# Side-chain swaps in a nanobody against a Bacillota cysteine hydrolase

Target, a cysteine hydrolase from Bacillota (possibly one domain of it): MYIDKEKALSNLQKTFSNFIDYVNNDIEKVTLQDFNSEETMLVIIDMVNGFVREGVLSSPFVDNISKKLSLFAKNCEDLNIPIIAYADTHDSNCKEFKSFPVHCVKNTYEAELIDELKSIKSIMKVEKNSTNSFIAKNPLELADRNIKNILVVGCVTDICVRDFSKTFNKYLDDKNIDANVFLIENLVETYDIEGYHDRQMEHLLALYDMKSSGIKIVNMKL

Starting nanobody and first template, numbered sequentially: QVQLQESGGGLVQAGGSLRLSCAASGRTFSELDFGWFRKAPGKEREFVAAITKTGGSTYYADSVKGRFAFSRDNAKNTVYLQMNSLKPEDTAVYYCVALESLALLYLGLRGFAYWGQGTQVTVSS

The predicted pose of the binder on its target:
Amino acid sequence: MYIDKEKALSNLQKTFSNFIDYVNNDIEKVTLQDFNSEETMLVIIDMVNGFVREGVLSSPFVDNISKKLSLFAKNCEDLNIPIIAYADTHDSNCKEFKSFPVHCVKNTYEAELIDELKSIKSIMKVEKNSTNSFIAKNPLELADRNIKNILVVGCVTDICVRDFSKTFNKYLDDKNIDANVFLIENLVETYDIEGYHDRQMEHLLALYDMKSSGIKIVNMKL
Amino acid sequence: QVQLQESGGGLVQAGGSLRLSCAASGRTFSELDFGWFRKAPGKEREFVAAITKTGGSTYYADSVKGRFAFSRDNAKNTVYLQMNSLKPEDTAVYYCVALESLALLYLGLRGFAYWGQGTQVTVSS
Repeated sequence: MYIDKEKALSNLQKTFSNFIDYVNNDIEKVTLQDFNSEETMLVIIDMVNGFVREGVLSSPFVDNISKKLSLFAKNCEDLNIPIIAYADTHDSNCKEFKSFPVHCVKNTYEAELIDELKSIKSIMKVEKNSTNSFIAKNPLELADRNIKNILVVGCVTDICVRDFSKTFNKYLDDKNIDANVFLIENLVETYDIEGYHDRQMEHLLALYDMKSSGIKIVNMKL
Repeated sequence: QVQLQESGGGLVQAGGSLRLSCAASGRTFSELDFGWFRKAPGKEREFVAAITKTGGSTYYADSVKGRFAFSRDNAKNTVYLQMNSLKPEDTAVYYCVALESLALLYLGLRGFAYWGQGTQVTVSS
């Protein structure tokens, strides 16, 4: 397909101008109490030291959600909501390192969950070796109950969060499971590389893609 | 498949110079563009420099332009980053990156890029 640059840029501007207004003004605001705790689970994506605190893939923008995400997870624990935390964990010679710098090597500080989450005793930690946590483990296999609401938080919005959320959402569709994936917009973040990975643009594009796929985008009152 | 090995990092006083090397193993060296990225504690990872397959075009981040010079030696399968007039803010781990095309840098770190292990550069005041 040849892309007409002028027409394509004009259409993109209109489409994303409208979607930016939605993201800034019109995302449905919810509380944790809006969800039946007996039918709800929390999924935390990649809140590990290697993405939050230190290392080549870490981002101070991602650290901005660490405290509020951890307080929210504690509130979920207090309501007896099952919590699954996926943690990027690699062998030093894994296939991913052919394309990414070495990070989150097993048994290193980078591969540990952030300290704010370590006090939450009910967390079921699942190690994974790719950007797609669902391939590592279907979280419904760990939830010892009938789940209707899957709350997704963590990092990064446009990679591991999106990969998990879209895959799980399509798994639910394929299996005719009556449940919804909720992306908690104020508890996800991504990094910035000036000129090469714009944080706001990548977050916005990921939200657009996930919403277009049937994922529920919400803002959680904290 | 490309393997990259950086060398030449170390400790240097402000105003000094270092030359980083990145040796690539594999017969595809002449088909690749190369770049340098750096990561300092508490900062976002940033682009430093890039060089095209032919060595005819070089690109630099504004923060290093005029101080750093990127070159390649196809006979030795090696690229070099000459770093002059170093400042404390240049302190970082420097990563060599190989790409099939520089356009893939605009896909962020999800692109088809080969990464070295990194070499530490420390600039003391």

All structures and binding outcomes described here were computed, not measured.

Mutant 1. R110→Y, in the nanobody's CDR3 loop, was predicted to be neutral. The arginine had formed salt bridges with target D158 and E202 and rested against I159, but it also lay near the positive R162. Tyrosine instead packed against target F100, T131 and I159. Aromatic packing and relief from repulsion may have offset the lost salt bridges. The template kept R110.

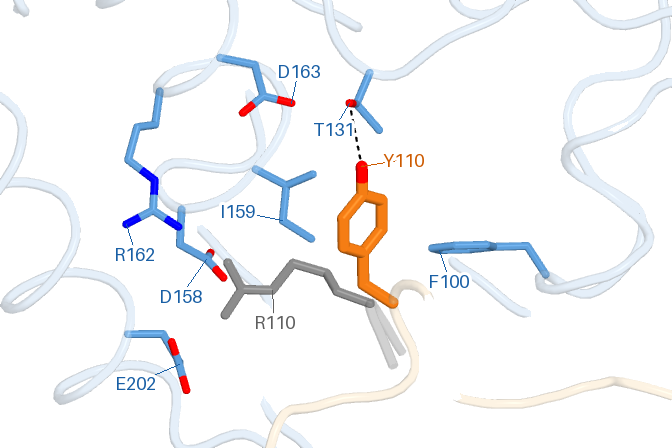
R110→Y, with the old side chain in gray, the new one in orange, and target residues including F100, D158, I159 and E202 in blue. Each close-up shows one of several predicted models, with close polar atoms joined by dashes; some don't hold up in repeat predictions, and the text doesn't count them.

Mutant 2. The CDR3 swap A113→H outperformed the template in silico. Alanine had only grazed target K98 and S99, and histidine extended that light contact to F100. In the nanobody framework, K39 gained a hydrogen bond to the backbone of target S58, and R45 settled against target Y191, so the benefit may have been indirect. This mutant became the template.

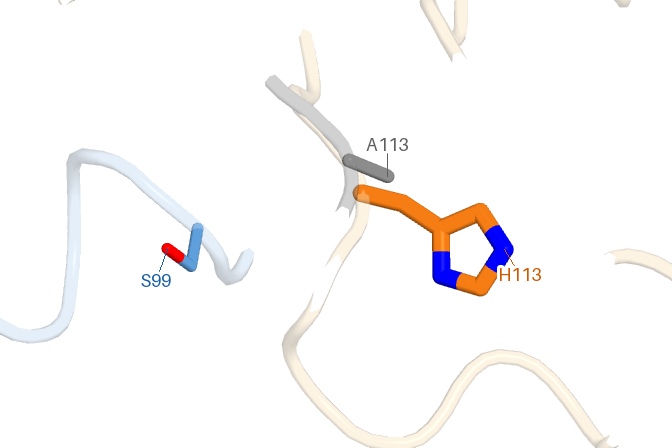
A113→H beside target S99.

Mutant 3. With G111→W/H113→T/Y114→D, all in CDR3, predicted affinity was far lower. The old residues had lightly touched the target's K98–F100 stretch. The mutant could not be placed reliably on the target, leaving no new contacts to interpret and no single swap to blame. The template was unchanged.

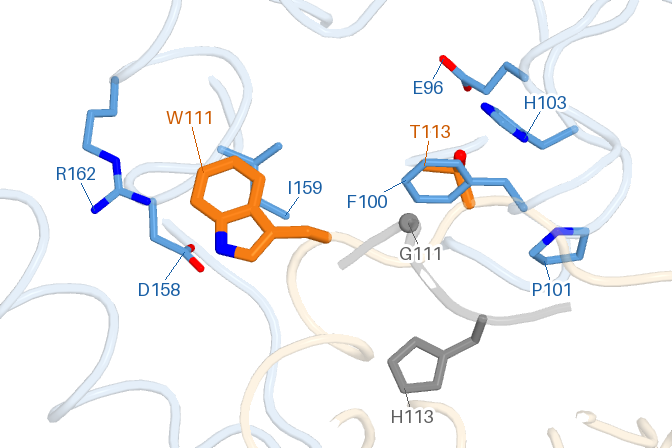
G111→W and H113→T laid onto the template's pose, with target residues including F100, P101 and I159.

Mutant 4. F112→N/H113→A, which changed a new CDR3 position and restored the original alanine, was predicted to be beneficial. F112 had made no lasting target contact, whereas asparagine brushed target S99. Nanobody Q1 gained packing and a hydrogen bond with target K98, while R45 left target Y191. This new template differed from the start only by F112→N, so that swap accounted for the progress so far. Perhaps a small polar residue suited the edge of the interface better than an aromatic ring.

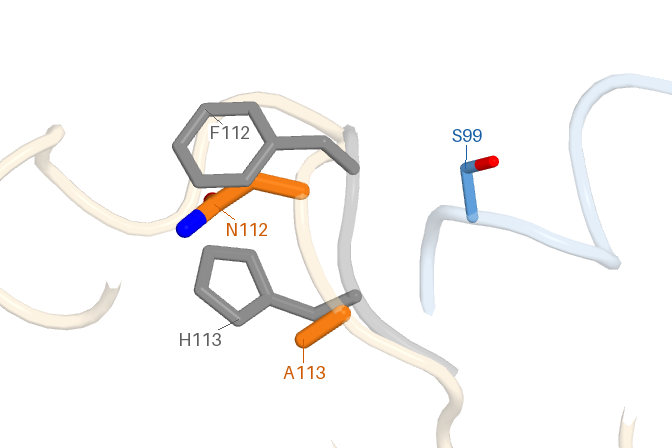
F112→N/H113→A near target S99.

Mutant 5. The CDR3 pair Y106→F/G111→D underperformed by a wide margin in silico. Y106 had skimmed target G195 and Y196, and G111 had skimmed target S99 and F100. No dependable binding pose emerged. Losing the hydroxyl or replacing a flexible glycine with a charged residue could each have been responsible. Neither swap was kept.

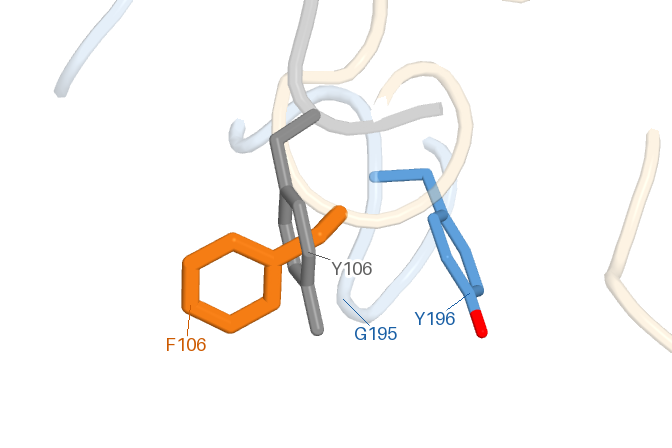
Y106→F laid onto the template's pose, beside target G195 and Y196.

Mutant 6. Predicted affinity was higher with L105→R/L109→F/Y114→I, all in CDR3. L109 had made only glancing contacts, while phenylalanine packed against target I193 and Y196, natural partners for a hydrophobic ring. Position 105 traded packing on target Y196 for a light touch on G195, and position 114 stayed marginally in contact with target K98. Target Y196 also gained packing from nanobody L102 and a backbone hydrogen bond with L107. All three swaps entered the template, though this mutant alone could not divide the credit.

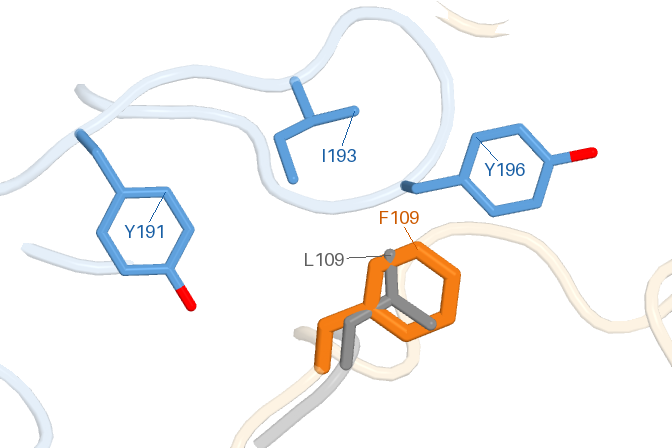
L109→F with target Y191, I193 and Y196.

Mutant 7. G108→L, in CDR3, was predicted to be deleterious. The glycine backbone had hydrogen-bonded to target Y191 and to the backbone of Y196. Leucine packed against Y196 but lost those bonds, and nanobody L102, L107 and F109 lost their hold on the same tyrosine. New contacts from nanobody R45 and R110 evidently did not compensate. A side chain here probably obstructed the close approach of the backbones, and the template kept its glycine.

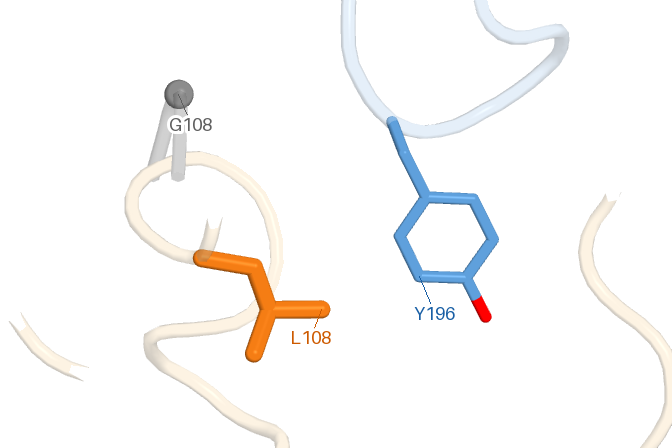
G108→L beside target Y196, with the template laid onto the mutant's pose.

Mutant 8. The reversion F109→L left predicted affinity about the same. Leucine now packed against target I193 and Y196 as phenylalanine had, and its backbone hydrogen-bonded to target Y191. Nanobody L107 lost its bond to target Y196, while R105 gained one to the backbone of target G195. The ring therefore seemed dispensable, suggesting that mutant 6 owed more to L105→R, Y114→I or both. The template retained F109.

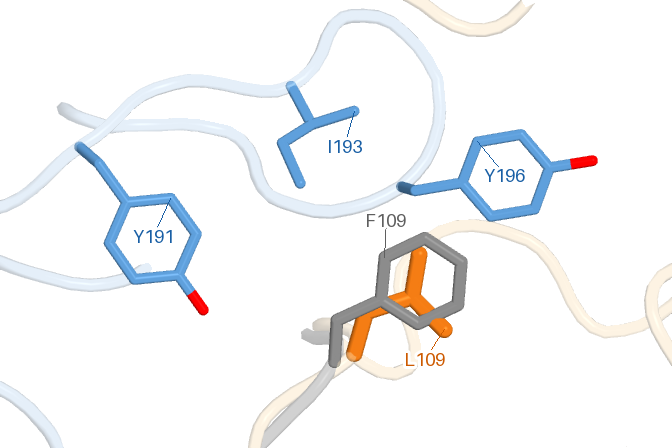
F109→L with target Y191, I193 and Y196.

Mutant 9. F109→D/R110→G/N112→H was predicted to be strongly deleterious. Aspartate gave up the packing on target I193 and Y196 and brought a negative charge near target D158. Glycine lost the arginine's salt bridges and packing, while histidine, like asparagine, merely brushed target S99. Nanobody R105 found a salt bridge with target E202, but lost packing and charge repulsion plausibly outweighed it. The template stood.

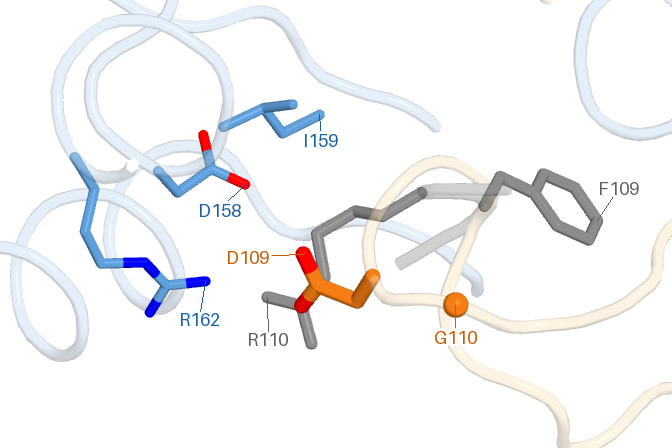
F109→D and R110→G near target D158, I159 and R162, with the template laid onto the mutant's pose.

Mutant 10. Y106→K/G111→V underperformed in silico. In this template, Y106 lay against target G195, D198 and M201 and shared a backbone hydrogen bond with G195. Lysine packed only on target Y196, and valine lost the glycine's faint contacts. The backbone hydrogen bonds of nanobody L107 and G108 also disappeared, suggesting that one or both swaps had unseated the loop. Both were dropped.

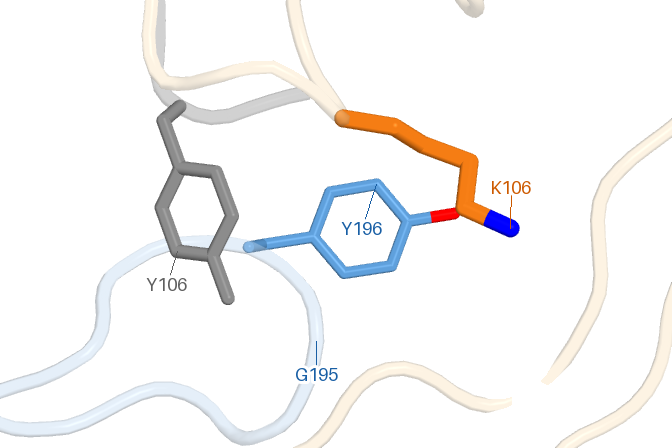
Y106→K near target G195 and Y196, with the template laid onto the mutant's pose.

Mutant 11. For R105→L/G111→E, predicted affinity was much lower. Both old residues had touched the target only lightly, and the mutant gave no trustworthy pose to compare. Leucine at 105 had been tolerated in earlier templates, which made glutamate at 111 the likelier cause. The template stayed as it was.

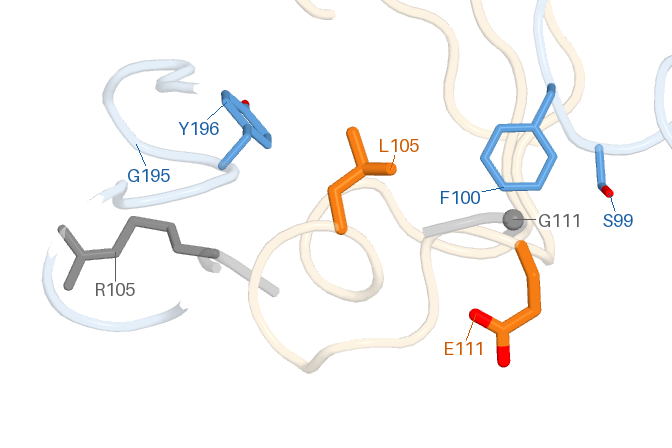
R105→L/G111→E laid onto the template's pose, with target S99, F100, G195 and Y196.

Mutant 12. F109→W/G111→L lowered predicted affinity. The larger tryptophan scarcely reached target Y196 and no longer packed on I193. Leucine at 111 lay against target Y196, whereas glycine had been beside S99 and F100. Nanobody L102 and L107 also lost their contacts with Y196, so the added bulk appeared to have rearranged the loop. Neither swap was carried forward.

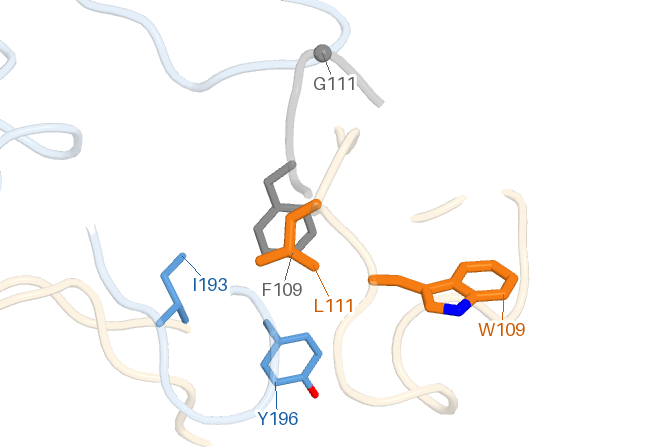
F109→W/G111→L near target I193 and Y196, with the template laid onto the mutant's pose.

Mutant 13. F109→Y underperformed the template in silico. With only a hydroxyl added, the ring left target I193 and Y196 for F100 and I159, and nanobody L102 and L107 again lost their contacts with target Y196. The polar group may have been a poor fit where phenylalanine and leucine had both packed. F109 remained.

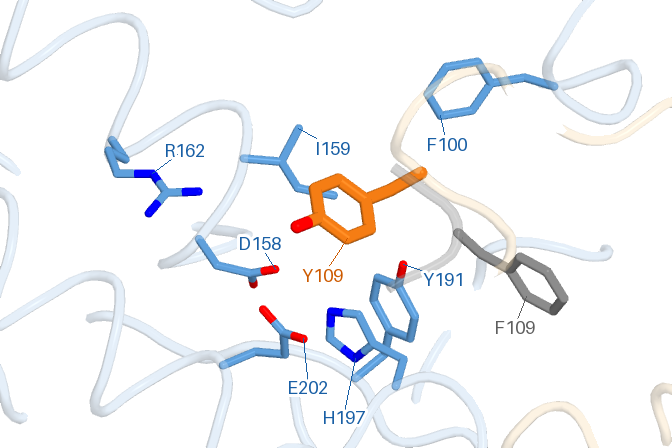
F109→Y among target residues including F100, I159 and Y191.

Mutant 14. G108→S/R110→S was predicted to be deleterious. Neither serine held a stable target contact, so the glycine's backbone hydrogen bonds and the arginine's salt bridges and packing went unreplaced. The swaps could not be separated, although mutant 7 had also pointed to a need for glycine at 108. The template was retained.

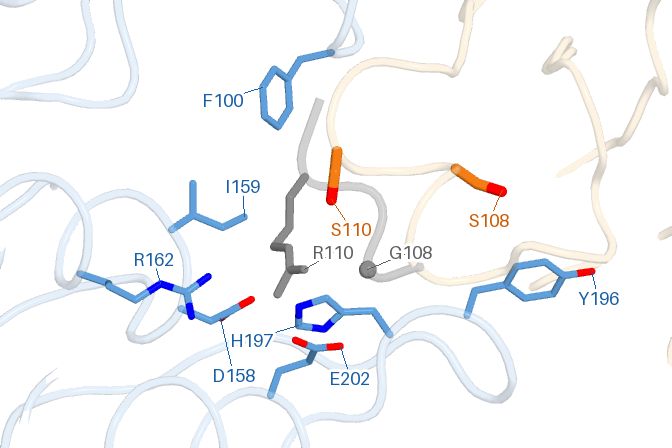
G108→S/R110→S with target residues including D158, I159, Y196 and E202.

The best design overall was mutant 6, which carried L105→R/L109→F/F112→N/Y114→I relative to the start. It far outperformed the starting nanobody in silico, and its interface was modelled with moderate confidence.

Final nanobody: QVQLQESGGGLVQAGGSLRLSCAASGRTFSELDFGWFRKAPGKEREFVAAITKTGGSTYYADSVKGRFAFSRDNAKNTVYLQMNSLKPEDTAVYYCVALESLALRYLGFRGNAIWGQGTQVTVSS

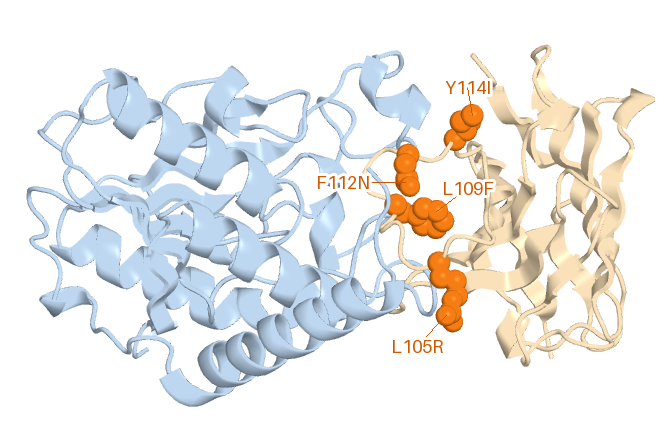
The final complex, with the target in pale blue, the nanobody in pale orange, and side chains that differ from the start as orange spheres.

Against this target, the predictions favored a CDR3 whose backbone at 106–108 hydrogen-bonded to the target loop containing Y191, G195 and Y196. That arrangement went with tyrosine at nanobody position 106, glycine at 108, and a nonpolar phenylalanine or leucine at 109, facing target I193 and Y196. Position 110 accepted arginine or tyrosine, both large enough to reach target I159. Asparagine was preferred to phenylalanine at 112, and R105 and I114 were favored as a pair, although all three touched the target only lightly.

The nanobody framework, never varied, carried much of the remaining modelled interface. K39, E44, R45 and Y95 met the target's G55–F61 stretch, F37 and F47 met Y196, and W115 met F100 and P101.

The predictions disfavored leucine at 108 and tyrosine at 109, as well as combinations that replaced Y106, put aspartate or tryptophan at 109, or shrank residue 110. Every mutant that replaced G111 also underperformed in silico, so glycine looked safest there, though it was never swapped alone.